The target was a UPF0033 domain-containing protein from Nitrosomonadales.

Target sequence: MEIMYQAQLNLGDVDSPVPMIRTKETLDLLSVSDVLRVTVARESAVQNIKTLVSNNPFELLSLSKEDNQYVLLIKKL

Starting minibinder: VEELIREFVRELRSRGFSERTVRLARRLLEDYVRAVREGREEALEEIARAFREDPELDKASYYFFMFYERIKRALAAEQ

Backbone model:
């Protein structure tokens, strides 16, 4: 299954709160229905981004792990 | 803005964070506000370093993010 995305944000192993700040900042600039692909290195960043998604008009479309990175696809609603 | 920082401090205290951690988190937000008002670049690297070096502060990261965003919007409205 393949999900198309319109923007991508490769954060790597960045300390909090930067993953949340950068993810929200990017999603705020996108259009409704755009999909953002975010990669992060640590599970704590994933959990923080999931909380961010649940508290904003965003939808988590998928969460996967690739090459020791977590990949989130997030739709702006 | 100053009221948002006071609210943030109250939130951290209500969650049981130590006074050392509350003081540090407050200082990070105050430094951010000062930098923006003085037209300087945001100090995200300094903020991230503080969170990396202090595990208790790291537990406050989502609360910090929430107030950071509210303060950012309030500062933009001052412009």
């Amino acid at each position: 299954m393949e999900i198309m995305y319109q923007a991508q944000l490769n954060l790597g192993d960045v300390d909090s709160p930067v993953p949340m700040i950068r993810t929200k900042e990017t999603l705020d600039l996108l259009s409704v229905s755009d999909v953002l692909r975010v990669t992060v290195a640590r599970e704590s960043a994933v959990q923080n981004i999931k909380t961010l998604v649940s508290n904003n008009p965003f939808e988590l479309l998928s969460l996967s792990k690739e090459d020791n990175q977590y990949v989130l696809l997030i739709k702006k609603l | 803005v100053e009221e948002l920082i006071r609210e943030f401090v109250r939130e951290l205290r209500s969650r049981g964070f130590s006074e050392r951690t509350v003081r540090l988190a407050r200082r990070l937000l105050e430094d951010y506000v000062r930098a923006v008002r003085e037209g300087r670049e945001e100090a995200l690297e300094e903020i991230a370093r503080a969170f990396r070096e202090d595990p208790e502060l790291d537990k406050a990261s989502y609360y910090f993010f929430m107030f950071y965003e509210r303060i950012k919007r309030a500062l933009a409205a001052e412009q």

All structures and binding effects described here were predicted by computation, and none should be taken as an experimental finding.

Relative to the starting design, F51Y made the binder a far poorer predicted binder of the target. Phe51, on the binder's third helix, had rested against the target's loop residues Ser16 and Pro17, but the mutant could not be placed reliably on the target. Tyrosine adds only a hydroxyl, so the site may have been closely fitted to the plain ring. The starting design remained the incumbent.

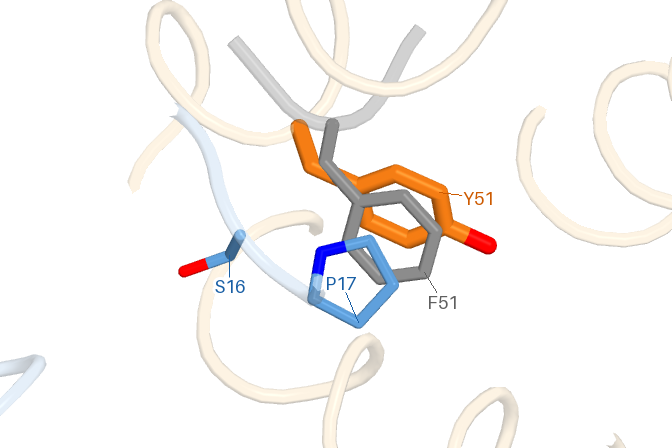
F51Y beside target Ser16 and Pro17, with the old side chain in gray, the new one in orange and target residues in blue. Here and below, any dashes link polar atoms that lie close in one sampled model; the text counts only contacts that most of the models share.

For predicted binding to the target, D58Q was detrimental. Asp58, on the binder's fourth helix, had formed a hydrogen bond with the target's Ser16. Gln58 found no lasting partner, and binder Tyr62 also lost touch with target Leu52. A short, charged carboxylate probably met the serine better than a longer, neutral amide could.

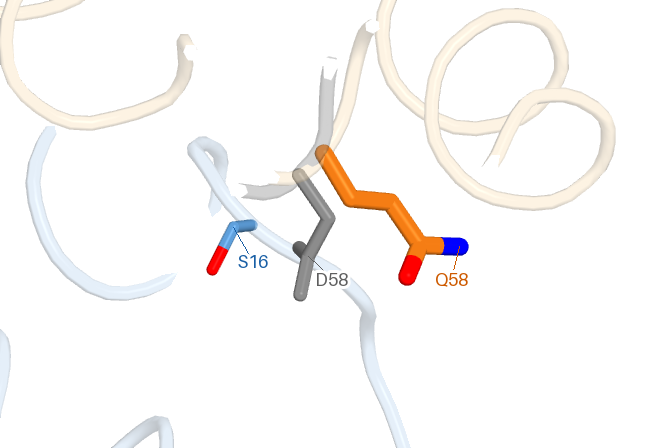
D58Q with the target's Ser16.

The next swap was F65L, and the mutant was modelled as a much looser binder than the incumbent. Phe65, on the fourth helix, had lain against Met20, Ile21, Lys24 and Leu52, bridging two helical stretches of the target. With leucine there, no dependable complex emerged. Leucine is hydrophobic too, but it likely lacked the breadth to cover this patch.

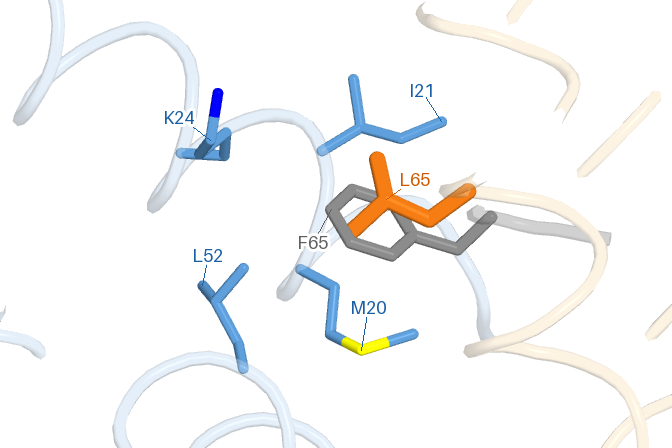
F65L among the target's Met20, Ile21, Lys24 and Leu52.

With K72F in place, the binder was predicted to underperform the incumbent by a wide margin. Lys72, further along the fourth helix, had only grazed the target's Glu25, and the mutant's binding geometry was uncertain. So faint a contact hardly explained the loss, though exchanging a positive charge for a greasy ring near a glutamate may have contributed.

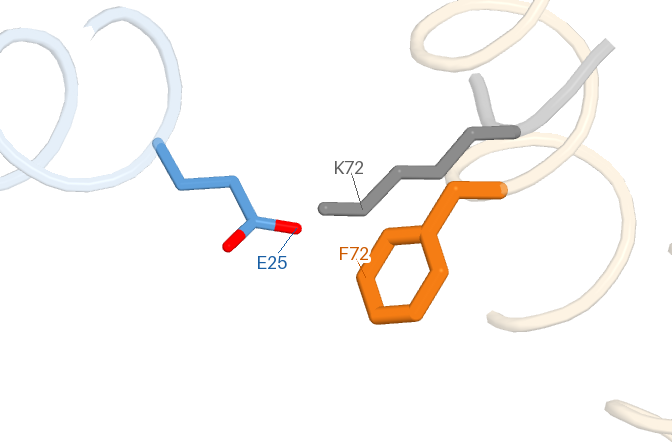
K72F near the target's Glu25.

According to the structural model, F51M greatly decreased binding to the target. The fit of the binder's Phe51 against target Ser16 and Pro17 gave way to no trustworthy arrangement. Methionine is nonpolar but flexible, and it has no flat face to lay against a proline. Taken with the tyrosine mutant, this suggested that the position needed phenylalanine's particular shape.

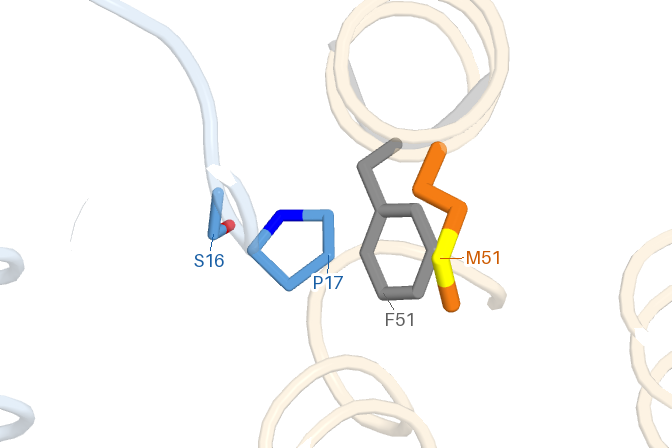
F51M, with the mutant laid onto the earlier design's pose, beside target Ser16 and Pro17.

When I47V was applied, the predicted hold on the target weakened sharply. Ile47, a turn before Phe51 on the binder's third helix, had also touched the target's Pro17, and the mutant could not be docked with confidence. Valine is branched like isoleucine but has one carbon fewer, which may have left a gap beside the proline.

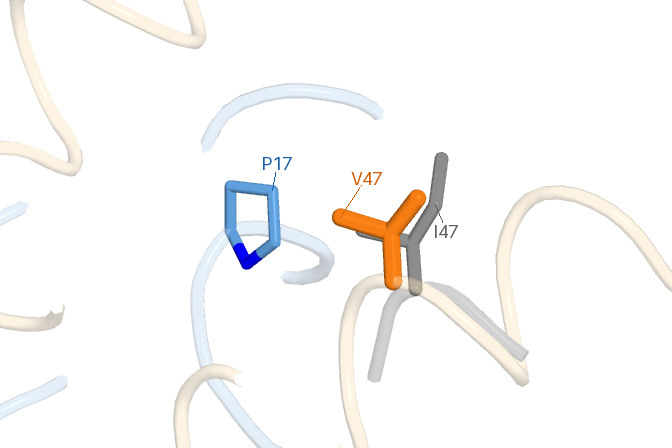
I47V next to the target's Pro17.

Relative to the incumbent, R52E gave a much poorer binder in the prediction. Arg52, on the third helix, had leaned on the target's Asp15, whereas Glu52 formed a salt bridge with the target's Arg42. Elsewhere, binder Ser61 came against target Ser16, and binder Tyr62 parted from target Leu52. The new ion pair did not rescue the mutant, perhaps because the swap removed a positive charge beside Asp15 and disturbed the packing further off.

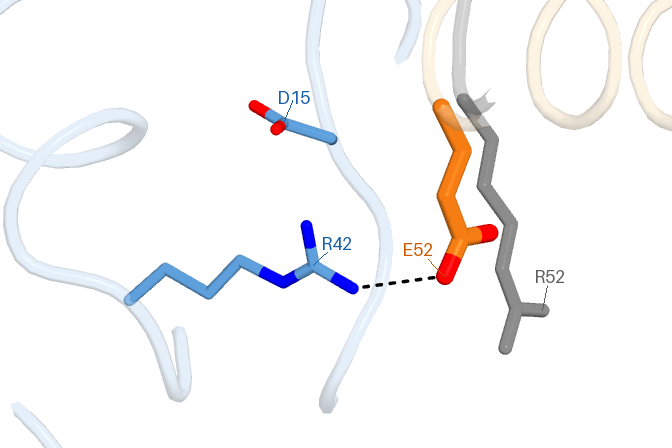
R52E with the target's Asp15 and Arg42.

For binding to the target, F64L was computed to be strongly detrimental. Phe64, on the binder's fourth helix, had sat against the target's Pro17, and the leucine mutant had no well-defined position on the target. Aromatic rings stack favorably on proline, whose slightly polarized C–H bonds can point into the ring face. Losing such an interaction was a plausible cause.

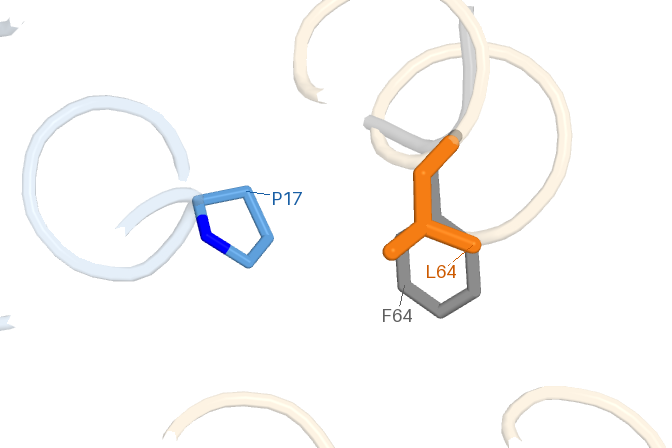
F64L next to the target's Pro17.

E69Q was evaluated next, and it gave a looser predicted binder than the incumbent. Glu69, on the fourth helix, had made a salt bridge with the target's Lys24 while lying near the like-charged Asp28. Gln69 merely rested against Lys24, and the binder's Glu42 now lay close to the target's Glu25, another meeting of like charges. The salt bridge seemed to be worth more than relief from Asp28. The starting design was therefore still the incumbent.

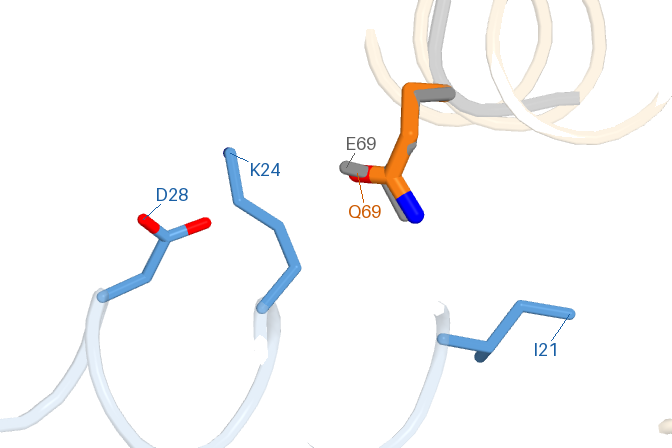
E69Q with the target's Ile21, Lys24 and Asp28.

With Y63D in place, the binder appeared in the model to outbind the incumbent. Neither tyrosine nor aspartate at this fourth-helix position made consistent contact with the target. The only difference in contacts was that binder Glu69 now packed against target Lys24 as well as pairing with its charge. Any benefit was presumably indirect, and the contacts did not establish its cause. Y63D was carried forward as the new incumbent.

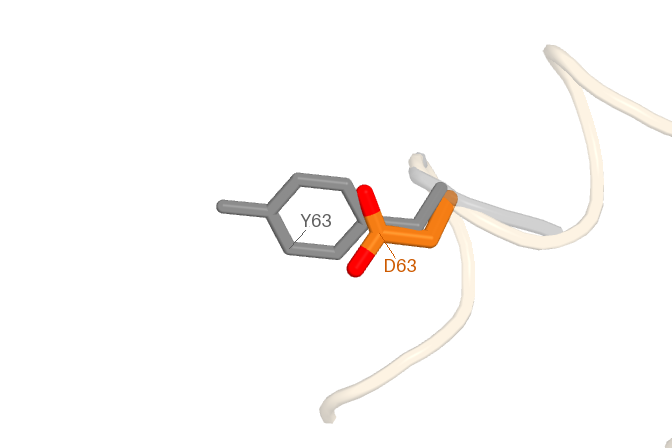
Y63D, with no target residue near enough to be drawn.

According to the model, Y62S on this background decreased binding severely. The binder's Tyr62, on the fourth helix, had pressed against target Met20, Thr51 and Leu52 and formed a hydrogen bond with Asn55. The serine mutant yielded no reliable complex. Serine keeps a hydroxyl, but it was probably too short to reach Asn55 and too small to replace the ring's packing.

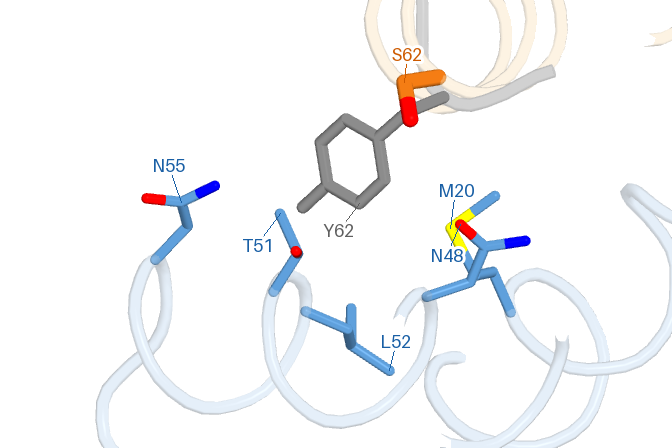
Y62S among the target's Met20, Asn48, Thr51, Leu52 and Asn55.

When F65L was applied to the Y63D incumbent, the modelled grip on the target weakened greatly. This time the complex could be interpreted: Leu65 still touched target Met20, Ile21 and Lys24, but no longer reached Leu52. Binder Tyr62 traded its hydrogen bond to target Asn55 for one to Asn56 and packed against Asn55 instead, while binder Lys72 gained a salt bridge with target Glu25. These new contacts apparently could not make up for the missing ring.

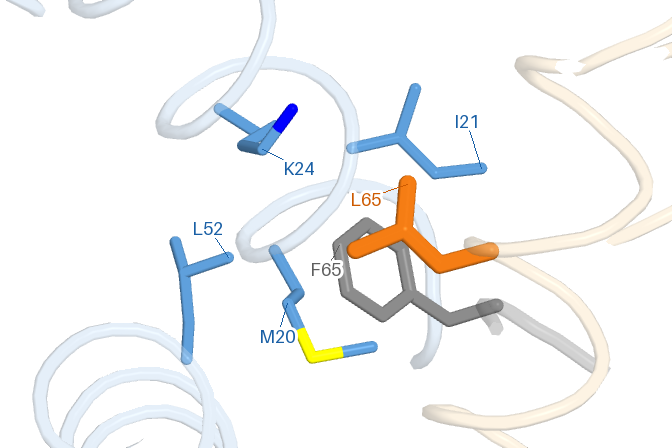
F65L with the target's Met20, Ile21, Lys24 and Leu52.

Relative to the incumbent, R52Y was predicted to make a far poorer binder of the target. In the incumbent, the binder's Arg52 both packed against target Asp15 and formed a salt bridge with it. Tyr52 touched target Asp15 and Arg42 but had no charge to offer. Binder Tyr62 also lost target Leu52, and binder Glu69 lost its packing on target Lys24. Both glutamate and tyrosine thus pointed to the value of a positive charge near Asp15.

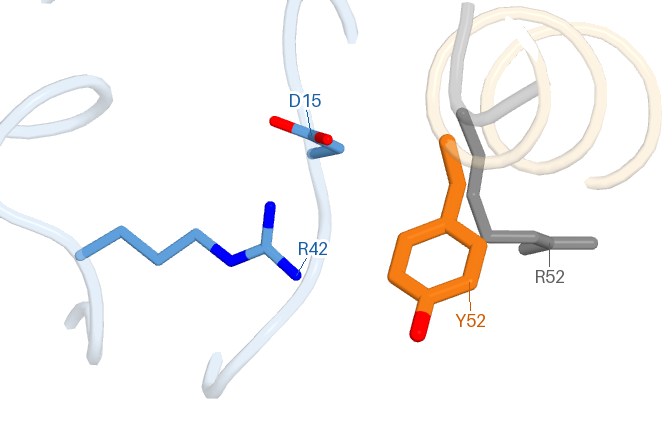
R52Y with the target's Asp15 and Arg42.

For predicted binding to the target, F64Y was beneficial. The binder's Tyr64 lay against target Pro17 just as Phe64 had, and no new hydrogen bond appeared, so the contacts alone did not account for the gain. Unlike leucine, tyrosine preserved the aromatic face, and its more electron-rich ring may have suited the proline better. The swap was kept, and Y63D/F64Y became the incumbent.

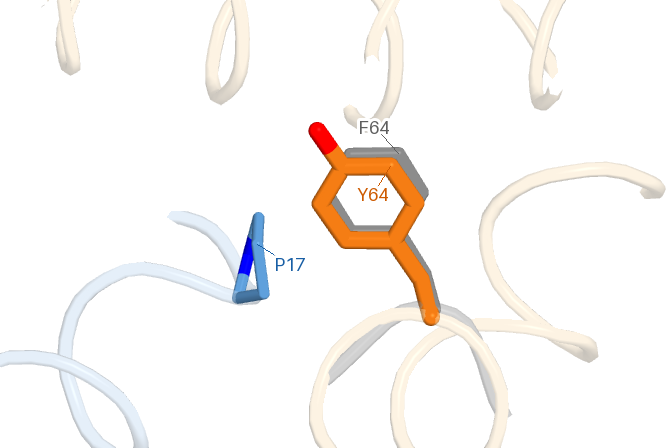
F64Y next to the target's Pro17.

F65L was then evaluated on Y63D/F64Y, and the mutant was expected to bind far more loosely than the incumbent. Leu65 retained target Met20 and Ile21 but lost both Lys24 and Leu52. Binder Tyr62 again packed on target Asn55 in place of hydrogen bonding to it. Binder Lys72 paired with target Glu25, but the binder's Glu42 also drew near that negative charge. On every background tried, leucine seemed too small for this site.

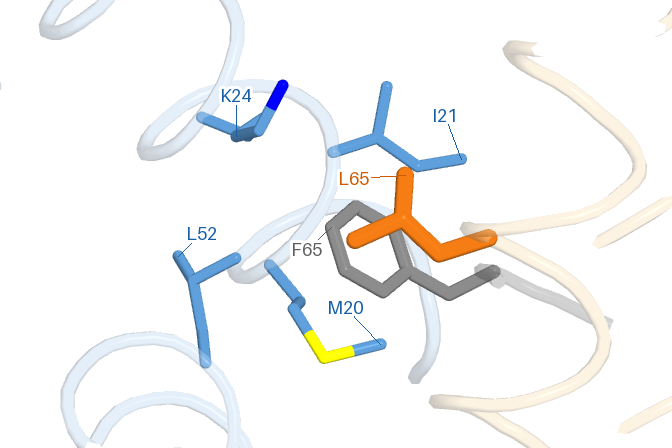
F65L beside the target's Met20, Ile21, Lys24 and Leu52.

With F51M added to Y63D/F64Y, the binder fell far short of the incumbent in the prediction. As before, replacing the ring that sat on target Ser16 and Pro17 left no credible binding geometry. The gains at binder positions 63 and 64 had evidently not eased the need for Phe51.

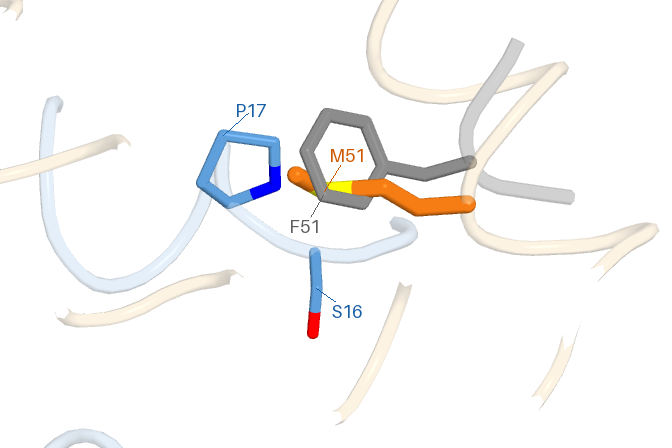
F51M beside the target's Ser16 and Pro17.

The best design overall was Y63D/F64Y, which was predicted to bind far better than the starting design and had a confidently modelled interface.

Final sequence: VEELIREFVRELRSRGFSERTVRLARRLLEDYVRAVREGREEALEEIARAFREDPELDKASYDYFMFYERIKRALAAEQ

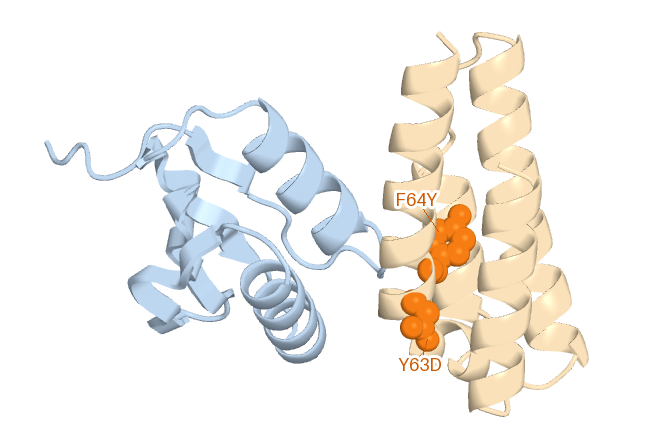
The whole final complex, with the target in pale blue, the binder in pale orange and the side chains changed by Y63D/F64Y as orange spheres.

The predictions favored a binder that closely surrounded the target's Pro17, using isoleucine at position 47, phenylalanine at 51 and an aromatic ring at 64, where tyrosine did best. Against the target's helices they favored large rings: Phe65 across Met20, Ile21, Lys24 and Leu52, and Tyr62 on Met20, Thr51 and Leu52 with a hydrogen bond to Asn55. The binder's Leu44 and Tyr68 also covered target Ile21, although neither was varied.

Around this core, the predictions favored matched polar partners: binder Arg52 for target Asp15, binder Asp58 for target Ser16 and binder Glu69 for target Lys24. They also preferred lysine to phenylalanine at position 72, and aspartate to tyrosine at position 63, which lay outside the contact surface. The swaps they disfavored shrank the hydrophobic side chains at the interface, added a hydroxyl to Phe51, or removed or reversed those charges, even when a new contact appeared in exchange.